# Shaping an antibody interface on ribosomal protein uL29

The surface this antibody covers consists of two helical stretches and the loop between them. It is rich in arginine and lysine, with a phenylalanine and a few smaller nonpolar side chains among the charges. It belongs to bacterial uL29, a protein of the large ribosomal subunit.

Target sequence: MTNMEDVRKKSEAELTSMVEEGRKTIREERFKDKFSRKASTIRKAKTDTARALTELTARRRNPDTK

Starting antibody Fv: VH: DVQLKQSGSSLVQPSQSLSVTCTVSGFSLTSYSVHWVRQSPGKGLEWLGVILPNGSTAYNAAFISRLSITKDNSKSQVFFKMNSLQARDTAIYYCAREDDLGSVSSRIDYWGQGTSVTVSS VL: DIQVTQTPSSLSASLGGKVTITCKTSQDIDKDLAWYQHKPGKGPRLLIHYASTLQPGIPSRFSGSGSGRDYSFSISNLEPEDIATYYCLQLYSSVTFGGGTKLEIK

Here is the predicted structure of the unmutated complex.
Amino acid sequence: MTNMEDVRKKSEAELTSMVEEGRKTIREERFKDKFSRKASTIRKAKTDTARALTELTARRRNPDTK
Amino acid sequence: DVQLKQSGSSLVQPSQSLSVTCTVSGFSLTSYSVHWVRQSPGKGLEWLGVILPNGSTAYNAAFISRLSITKDNSKSQVFFKMNSLQARDTAIYYCAREDDLGSVSSRIDYWGQGTSVTVSS
Amino acid sequence: DIQVTQTPSSLSASLGGKVTITCKTSQDIDKDLAWYQHKPGKGPRLLIHYASTLQPGIPSRFSGSGSGRDYSFSISNLEPEDIATYYCLQLYSSVTFGGGTKLEIK
């Protein structure tokens, strides 16, 4: 869903929501029992969260890039 | 400042229950998970369980039948209850905050002062 | 469940020296590993998270490295206040502590 090209098109509010949802997903999935827990869900959420954080950090360092 | 303050030491008779209250300040229980960990003589640190911001809990399988972690978000308190204590449960019990903000990984960064629990017979 | 094997269980070293402690995990934990210092009468103190990231306020003589299933922690320029038991902790799935390493300084 979330290559860096798509991430760069999102608003700051959308990126913040991605981070919040990603952390929620990771937090909840980490503690599911072994029959319910899905490693692919954790990996996808970590990737999406990392990409959103990277873009938010880049914008903070370059606030004039709009 | 982030603080976790625990209720005081307990002397518990075998088969009785332990209750420890962890009162937090400097952060909200609706945003951070709180873990319980104990240190027993000879066994080192042992994870017991967690309560998440949404109130969901998870427990170490070895303790799940006798642990209950609850909280009151408005009072900033987390409640730890363990039933059927035996001599091997003599330990120092800690509550601790997990911080997962700012990165994809998390850390258990702030700890309570500990509650010393002795199970005598 | 993820198993964490920490070695050595104890070690003794001289002031100003360097020590290294290792943790191996039963599966790849994607660097979700932390290192703690624990002294009698005090709560555990977080030193390093995400395998290598130093916690604010921790001296740079503490360091961590590793990935996958193999992680290392080192203390250089040992000082008397470094006498403690050190633990690794995985946070990838549930929470698991290593068995600990008791450090003594001569």

Antibody residues carry H: for the heavy chain or L: for the light chain and are numbered sequentially along each, while residues without a prefix belong to the target. All structures and effects are computed rather than measured, with each effect coming from a comparison of predicted interfaces.

In the starting model, both chains surround Phe31, and acidic residues in the antibody's binding loops (CDRs) pair with Arg27, Arg30 and Lys46. Each design is made from, and compared with, the best sequence so far, called the parent sequence.

## 1. H:Leu52 to Ile and L:Tyr92 to Pro

With these mutations, predicted affinity is lower. In the parent sequence, H:Leu52 in CDR-H2 rests against Arg27, Glu28 and Phe31, while L:Tyr92 in CDR-L3 lies on Arg37. The variant has no reliable pose, so its contacts are unknown. Isoleucine branches closer to the backbone, and proline removes an aromatic ring while constraining the loop. Either could disturb the fit.

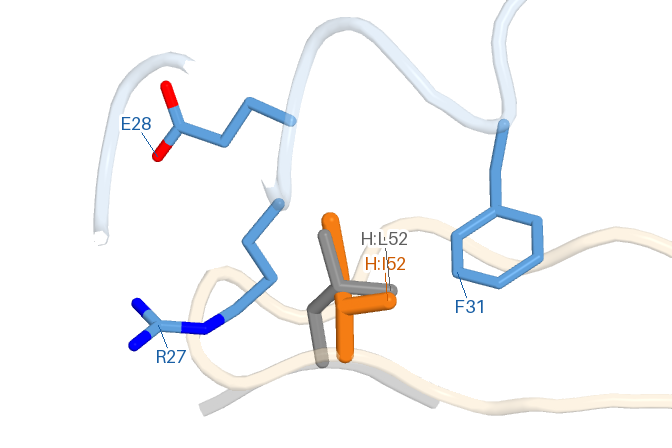
H:Leu52 to Ile beside Arg27, Glu28 and Phe31, with the old side chain in gray, the new one in orange and target residues in blue. These views use one predicted model apiece and draw its polar contacts as dashes; the text goes by what most predictions agree on, which may be fewer bonds.

## 2. H:Leu52 to Asp and H:Asn54 to Glu

This design is expected to be a much weaker binder. The model cannot place it with confidence. Both mutations put negative charge into CDR-H2 near Glu28, which H:Asn54 only grazes in the parent sequence. Repulsion is plausible, as is a cost for losing leucine's nonpolar surface.

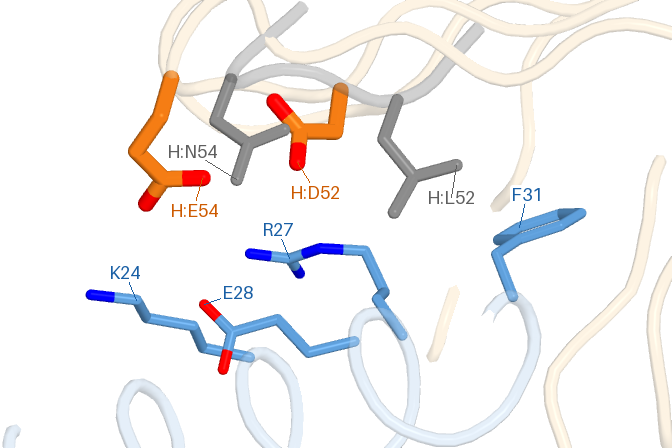
H:Leu52 to Asp and H:Asn54 to Glu, shown with Lys24, Arg27, Glu28 and Phe31.

## 3. H:His35 to Phe

Phenylalanine at this CDR-H1 position is predicted to impair binding severely. H:His35 lines the pocket around Phe31, together with H:Trp47, H:Val50, H:Ala58 and L:Val95. Another aromatic ring might seem a natural partner, but no dependable pose emerges. The pocket may need histidine's smaller size or its polar nitrogens.

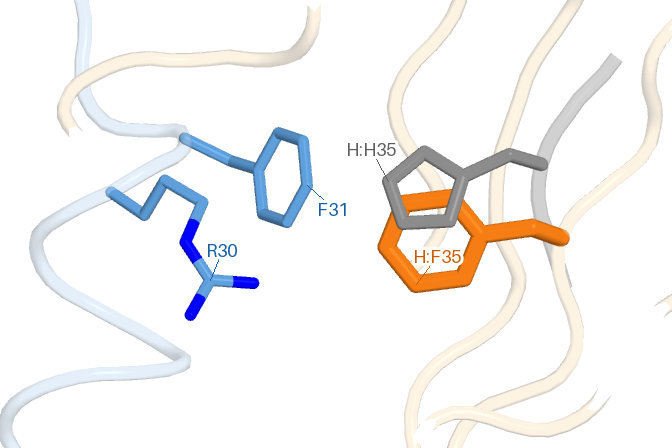
H:His35 to Phe near Arg30 and Phe31.

## 4. H:Ala58 to Asp and H:Val104 to Gln

Predicted affinity is much lower for this pair. H:Ala58 in CDR-H2 touches Phe31, and H:Val104 in CDR-H3 sits against Lys46, Thr49 and Ala50. Both mutations put larger, polar groups where small nonpolar ones fit, which may be costly if they must shed water. The variant's position is uncertain, and the two effects cannot be separated.

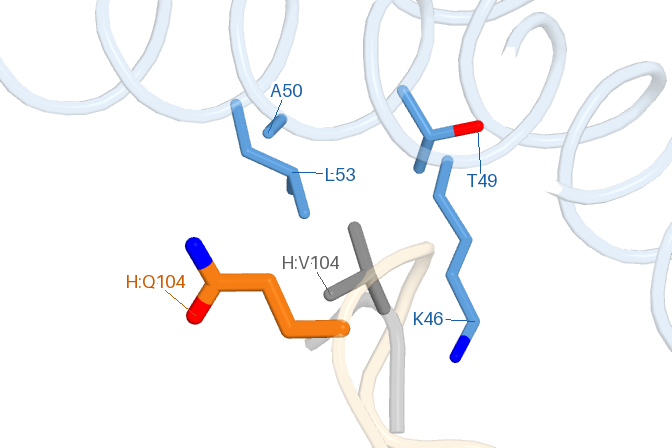
H:Val104 to Gln, overlaid on the parent sequence's pose, with Lys46, Thr49, Ala50 and Leu53.

## 5. H:Ser33 to Asn and L:Asp32 to Glu

Together, these mutations are predicted to impair binding. In CDR-H1, asparagine leans on Arg27, which serine only brushed. In CDR-L1, the longer glutamate keeps the salt bridge to Lys46. Elsewhere, H:Asp100 gains a salt bridge with Arg23, while H:Leu52 loses its contact with Arg27. Asparagine may be displacing a useful neighbour, though the contacts do not settle the cause.

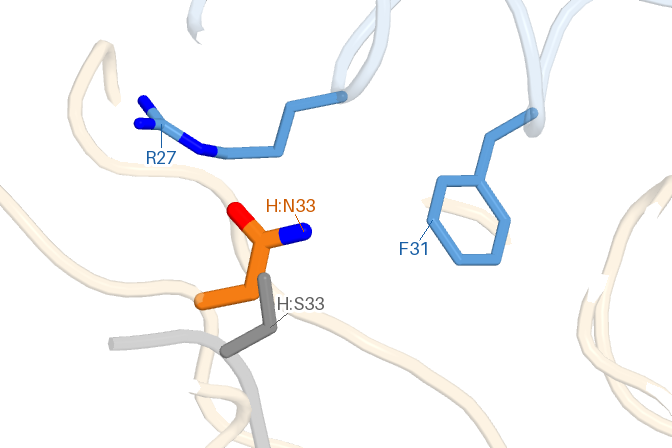
H:Ser33 to Asn next to Arg27 and Phe31.

## 6. H:Ser33 to Gly and H:Ser103 to Asp

A much weaker binder is expected from this combination. Both serines make only marginal contact, H:Ser33 with Arg27 and H:Ser103, in CDR-H3, with Arg23 and Leu53. The model offers no trustworthy new arrangement. Glycine could loosen its loop, or aspartate could sit poorly near Leu53 despite the neighbouring arginine.

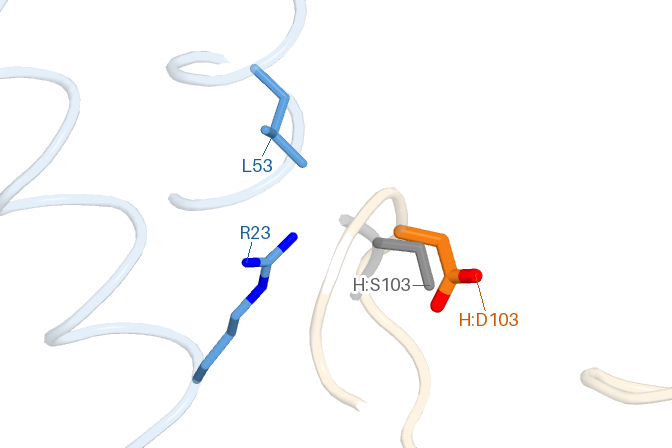
H:Ser103 to Asp with Arg23 and Leu53.

## 7. H:His35 to Ile

Predicted affinity is far lower with isoleucine. Histidine's flat ring against Phe31 becomes a branched hydrocarbon, and the complex is no longer confidently placed. Together with design 3, this suggests that hydrophobicity cannot replace histidine's shape or polarity.

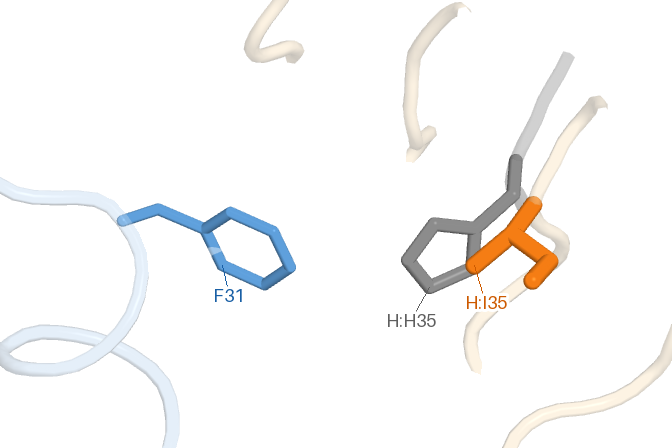
H:His35 to Ile beside Phe31.

## 8. H:Leu101 to Tyr and L:Leu91 to Met

This design is expected to be a weaker binder. H:Leu101 in CDR-H3 lies against Arg23, and L:Leu91 in CDR-L3 hydrogen-bonds to Arg30 through its backbone. Tyrosine adds bulk and methionine adds flexibility, but without a reliable pose there are no new contacts to explain the result.

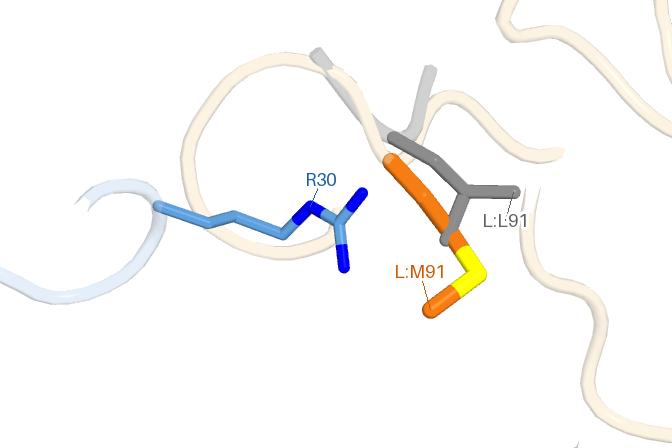
L:Leu91 to Met near Arg30.

## 9. H:Leu101 to Glu and L:Tyr92 to Trp

Predicted affinity is much higher with these mutations. Glutamate makes only slight contact with Arg23, where leucine had rested. Tryptophan trades tyrosine's contact with Arg37 for Ala39, Ile42 and Arg43, a patch whose nonpolar surfaces suit a broad ring. L:Asp30 also gains a backbone hydrogen bond to Lys46, and L:Ser94 gains one to Arg30.

The contacts point toward tryptophan, although this design does not isolate it. Both mutations are carried into the new parent sequence.

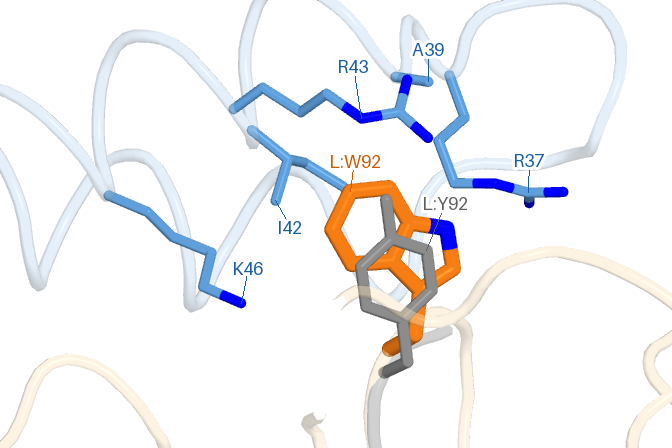
L:Tyr92 to Trp among Arg37, Ala39, Ile42, Arg43 and Lys46.

## 10. H:Glu101 to Thr

Predicted affinity is essentially unchanged. The faint contact with Arg23 disappears, H:His35 settles against Phe31, and L:Asp30 loses its backbone bond to Lys46. Negative charge at H:101 seems unnecessary, which fits the idea that tryptophan drives the previous gain. The parent sequence keeps glutamate.

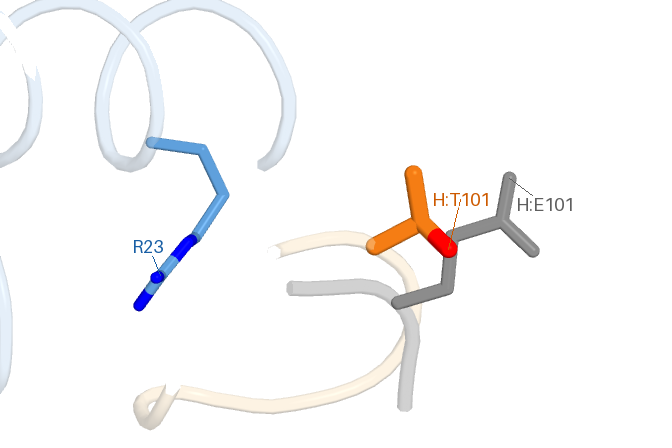
H:Glu101 to Thr near Arg23.

## 11. L:Leu91 to Glu

This design is expected to bind about as well as the parent sequence. The hydrogen bond to Arg30 survives, as it can when the backbone provides it, and the new charge forms no salt bridge. H:His35 gains contact with Phe31 as L:Ser94 loses it, and L:Ser93 gives up its hydrogen bond to Arg37. These shifts may offset one another, and leucine stays.

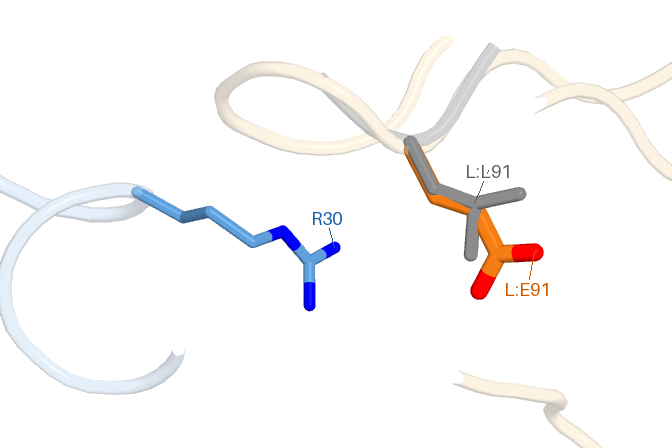
L:Leu91 to Glu beside Arg30.

## 12. L:Tyr50 to Leu and L:Ser93 to Asp

The pair is predicted to impair binding. In CDR-L3, aspartate stays against Arg37 and replaces serine's hydrogen bond with a salt bridge. In CDR-L2, leucine loses tyrosine's light touch on Lys46. L:Asp30 also loses both its salt bridge and its backbone bond to that lysine. The losses around Lys46 may outweigh the new charge pair, though either mutation could be responsible.

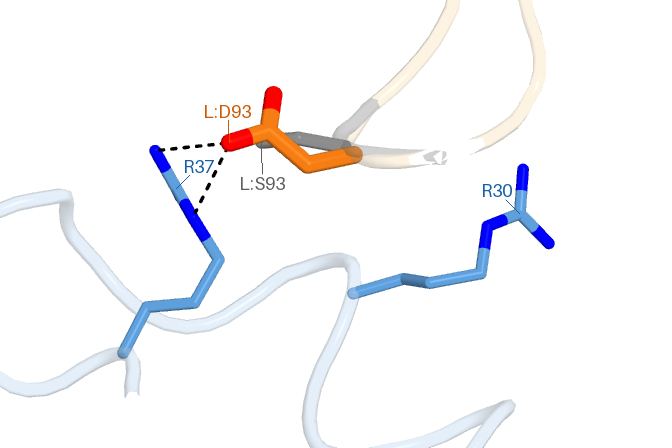
L:Ser93 to Asp with Arg30 and Arg37.

## 13. H:Ser33 to Asn and H:Ser103 to Asn

With both asparagines, predicted affinity is lower. H:Asn33 presses against Arg27 and hydrogen-bonds to its backbone, while H:Asn103 stays as loosely engaged with Arg23 and Leu53 as serine was. H:His35 gains contact with Phe31 and L:Trp92 with Arg37, but H:Leu52 leaves Phe31 and L:Ser94 loses a backbone bond to Arg30. As in design 5, asparagine at H:33 accompanies a lost H:Leu52 contact, which hints at crowding.

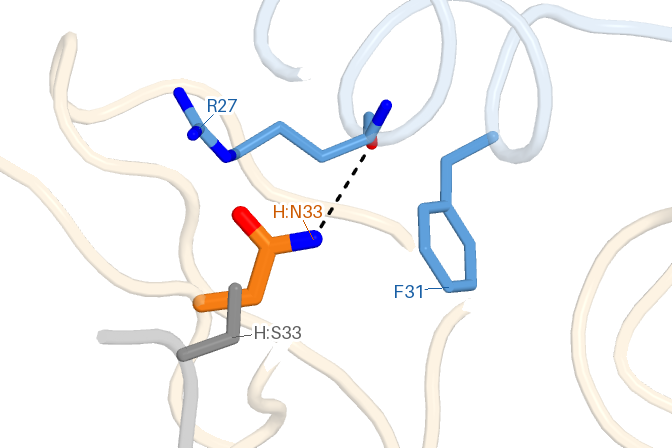
H:Ser33 to Asn alongside Arg27 and Phe31.

## 14. L:Ser93 to Pro

Proline here is expected to give a much weaker binder. It still touches Arg37 but cannot make serine's hydrogen bond. Next door, L:Trp92 gains contact with Arg30 and loses Ala39 and Arg43, while L:Asp30 loses its backbone bond to Lys46. Proline's restricted backbone probably reshapes CDR-L3 and pulls tryptophan partly off its patch.

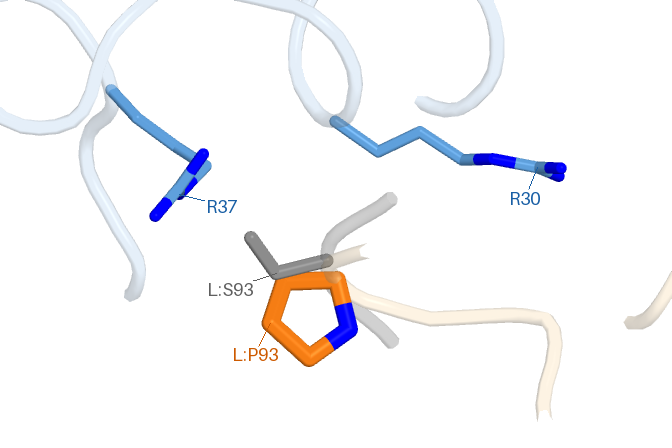
L:Ser93 to Pro near Arg30 and Arg37.

## 15. H:His35 to Ile

On the current parent sequence, this mutation is predicted to impair binding greatly. Histidine now only grazes Phe31, yet replacing it again leaves the pose unresolved. Direct contact does not explain so large an effect. Histidine may instead support the pocket or the neighbouring loops.

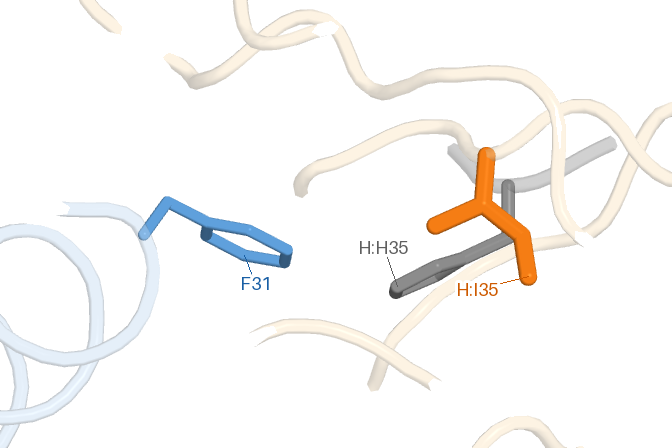
H:His35 to Ile with Phe31.

## 16. L:Ser93 to Phe

This mutation is predicted to improve binding. Serine's hydrogen bond to Arg37 goes, but the ring lies against Arg30, Arg37, Lys38, Ala39 and Ile42. L:Asp28 and L:Asp30 gain salt bridges to Arg43, while L:Ser94 loses a backbone bond to Arg30.

Arginine and lysine have long hydrocarbon stems, so a basic surface can accommodate an aromatic ring. The broader packing probably outweighs the lost hydrogen bonds. L:Phe93 joins the parent sequence.

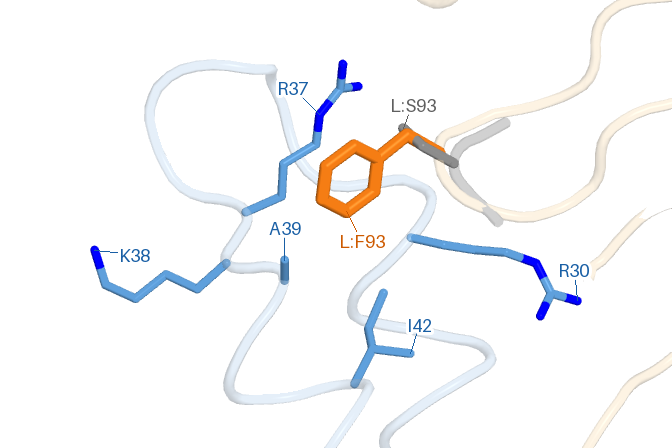
L:Ser93 to Phe among Arg30, Arg37, Lys38, Ala39 and Ile42.

## 17. H:Glu98 to Tyr

Tyrosine at this CDR-H3 position gives a lower predicted affinity. The salt bridge with Arg30 becomes a neutral hydrogen bond. L:Trp92 gains a backbone bond to Arg30, but H:Ser106 loses its bond to that arginine, H:Asp100 stops packing against Arg23, and L:Asp30 loses its salt bridge to Arg43. Arg30 appears to prefer a compact, charged partner here.

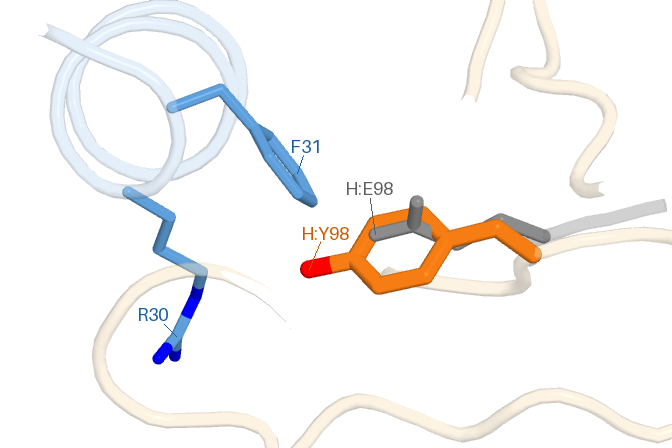
H:Glu98 to Tyr beside Arg30 and Phe31.

## 18. H:Leu52 to Ser

A weaker binder is expected with serine. Leucine covers Arg27 and Glu28, whereas the short polar side chain makes no consistent contact, and H:Asn54 loses its hydrogen bond to Glu28. Leucine's reach and shape probably both matter, which would also fit the isoleucine and aspartate variants in designs 1 and 2.

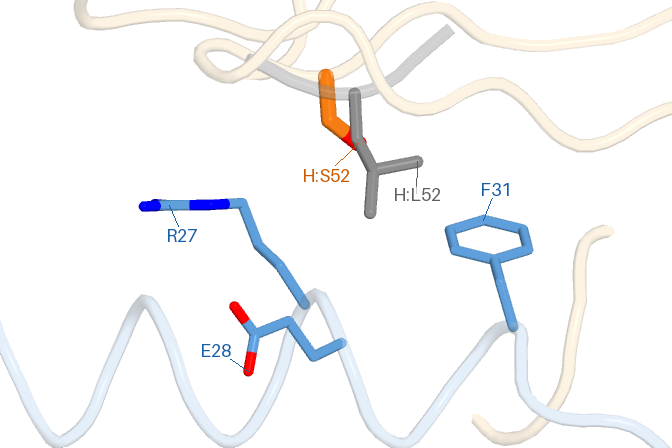
H:Leu52 to Ser with Arg27, Glu28 and Phe31.

## What the predictions favor

The best sequence is design 16, which carries H:Leu101 to Glu, L:Tyr92 to Trp and L:Ser93 to Phe. Its predicted affinity is much higher than that of the starting antibody, and its interface is modelled with moderate confidence.

Final sequence: VH: DVQLKQSGSSLVQPSQSLSVTCTVSGFSLTSYSVHWVRQSPGKGLEWLGVILPNGSTAYNAAFISRLSITKDNSKSQVFFKMNSLQARDTAIYYCAREDDEGSVSSRIDYWGQGTSVTVSS VL: DIQVTQTPSSLSASLGGKVTITCKTSQDIDKDLAWYQHKPGKGPRLLIHYASTLQPGIPSRFSGSGSGRDYSFSISNLEPEDIATYYCLQLWFSVTFGGGTKLEIK

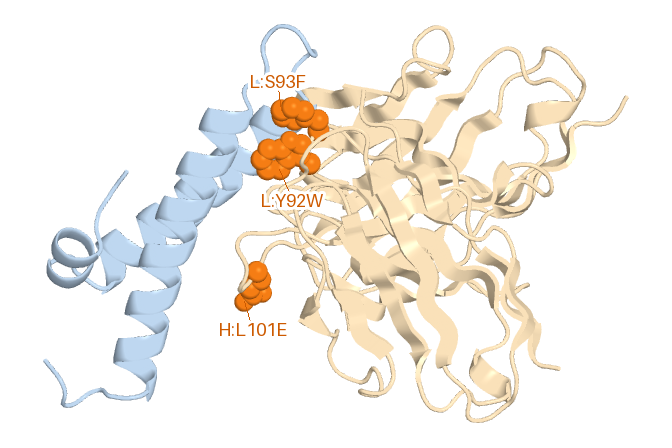
The whole final complex, with the target in pale blue, the antibody in pale orange and side chains that differ from the start as orange spheres.

The predictions favor large aromatic side chains at L:92 and L:93, covering Ala39, Ile42 and the surrounding basic residues. Phe31 sits in a largely nonpolar pocket formed by H:His35, H:Trp47, H:Val50, H:Ala58 and L:Val95, where histidine is preferred to phenylalanine or isoleucine. Leucine suits H:52, against Arg27 and Glu28, and the small nonpolar H:Val104 is worth keeping against Lys46, Thr49 and Ala50.

Acidic side chains belong where they pair directly with the target: H:Glu98 with Arg30, H:Asp100 with Arg27, and L:Asp28, L:Asp30 and L:Asp32 with Arg43 and Lys46. Extra negative charge at H:101 or L:91 brings no clear predicted benefit.

The predictions argue against proline at L:93, serine at H:52 and tyrosine at H:98. More tentatively, since these mutations are tested only in pairs, they discourage proline at L:92, replacing the serines at H:33 and H:103, and placing acids near Glu28 or Phe31.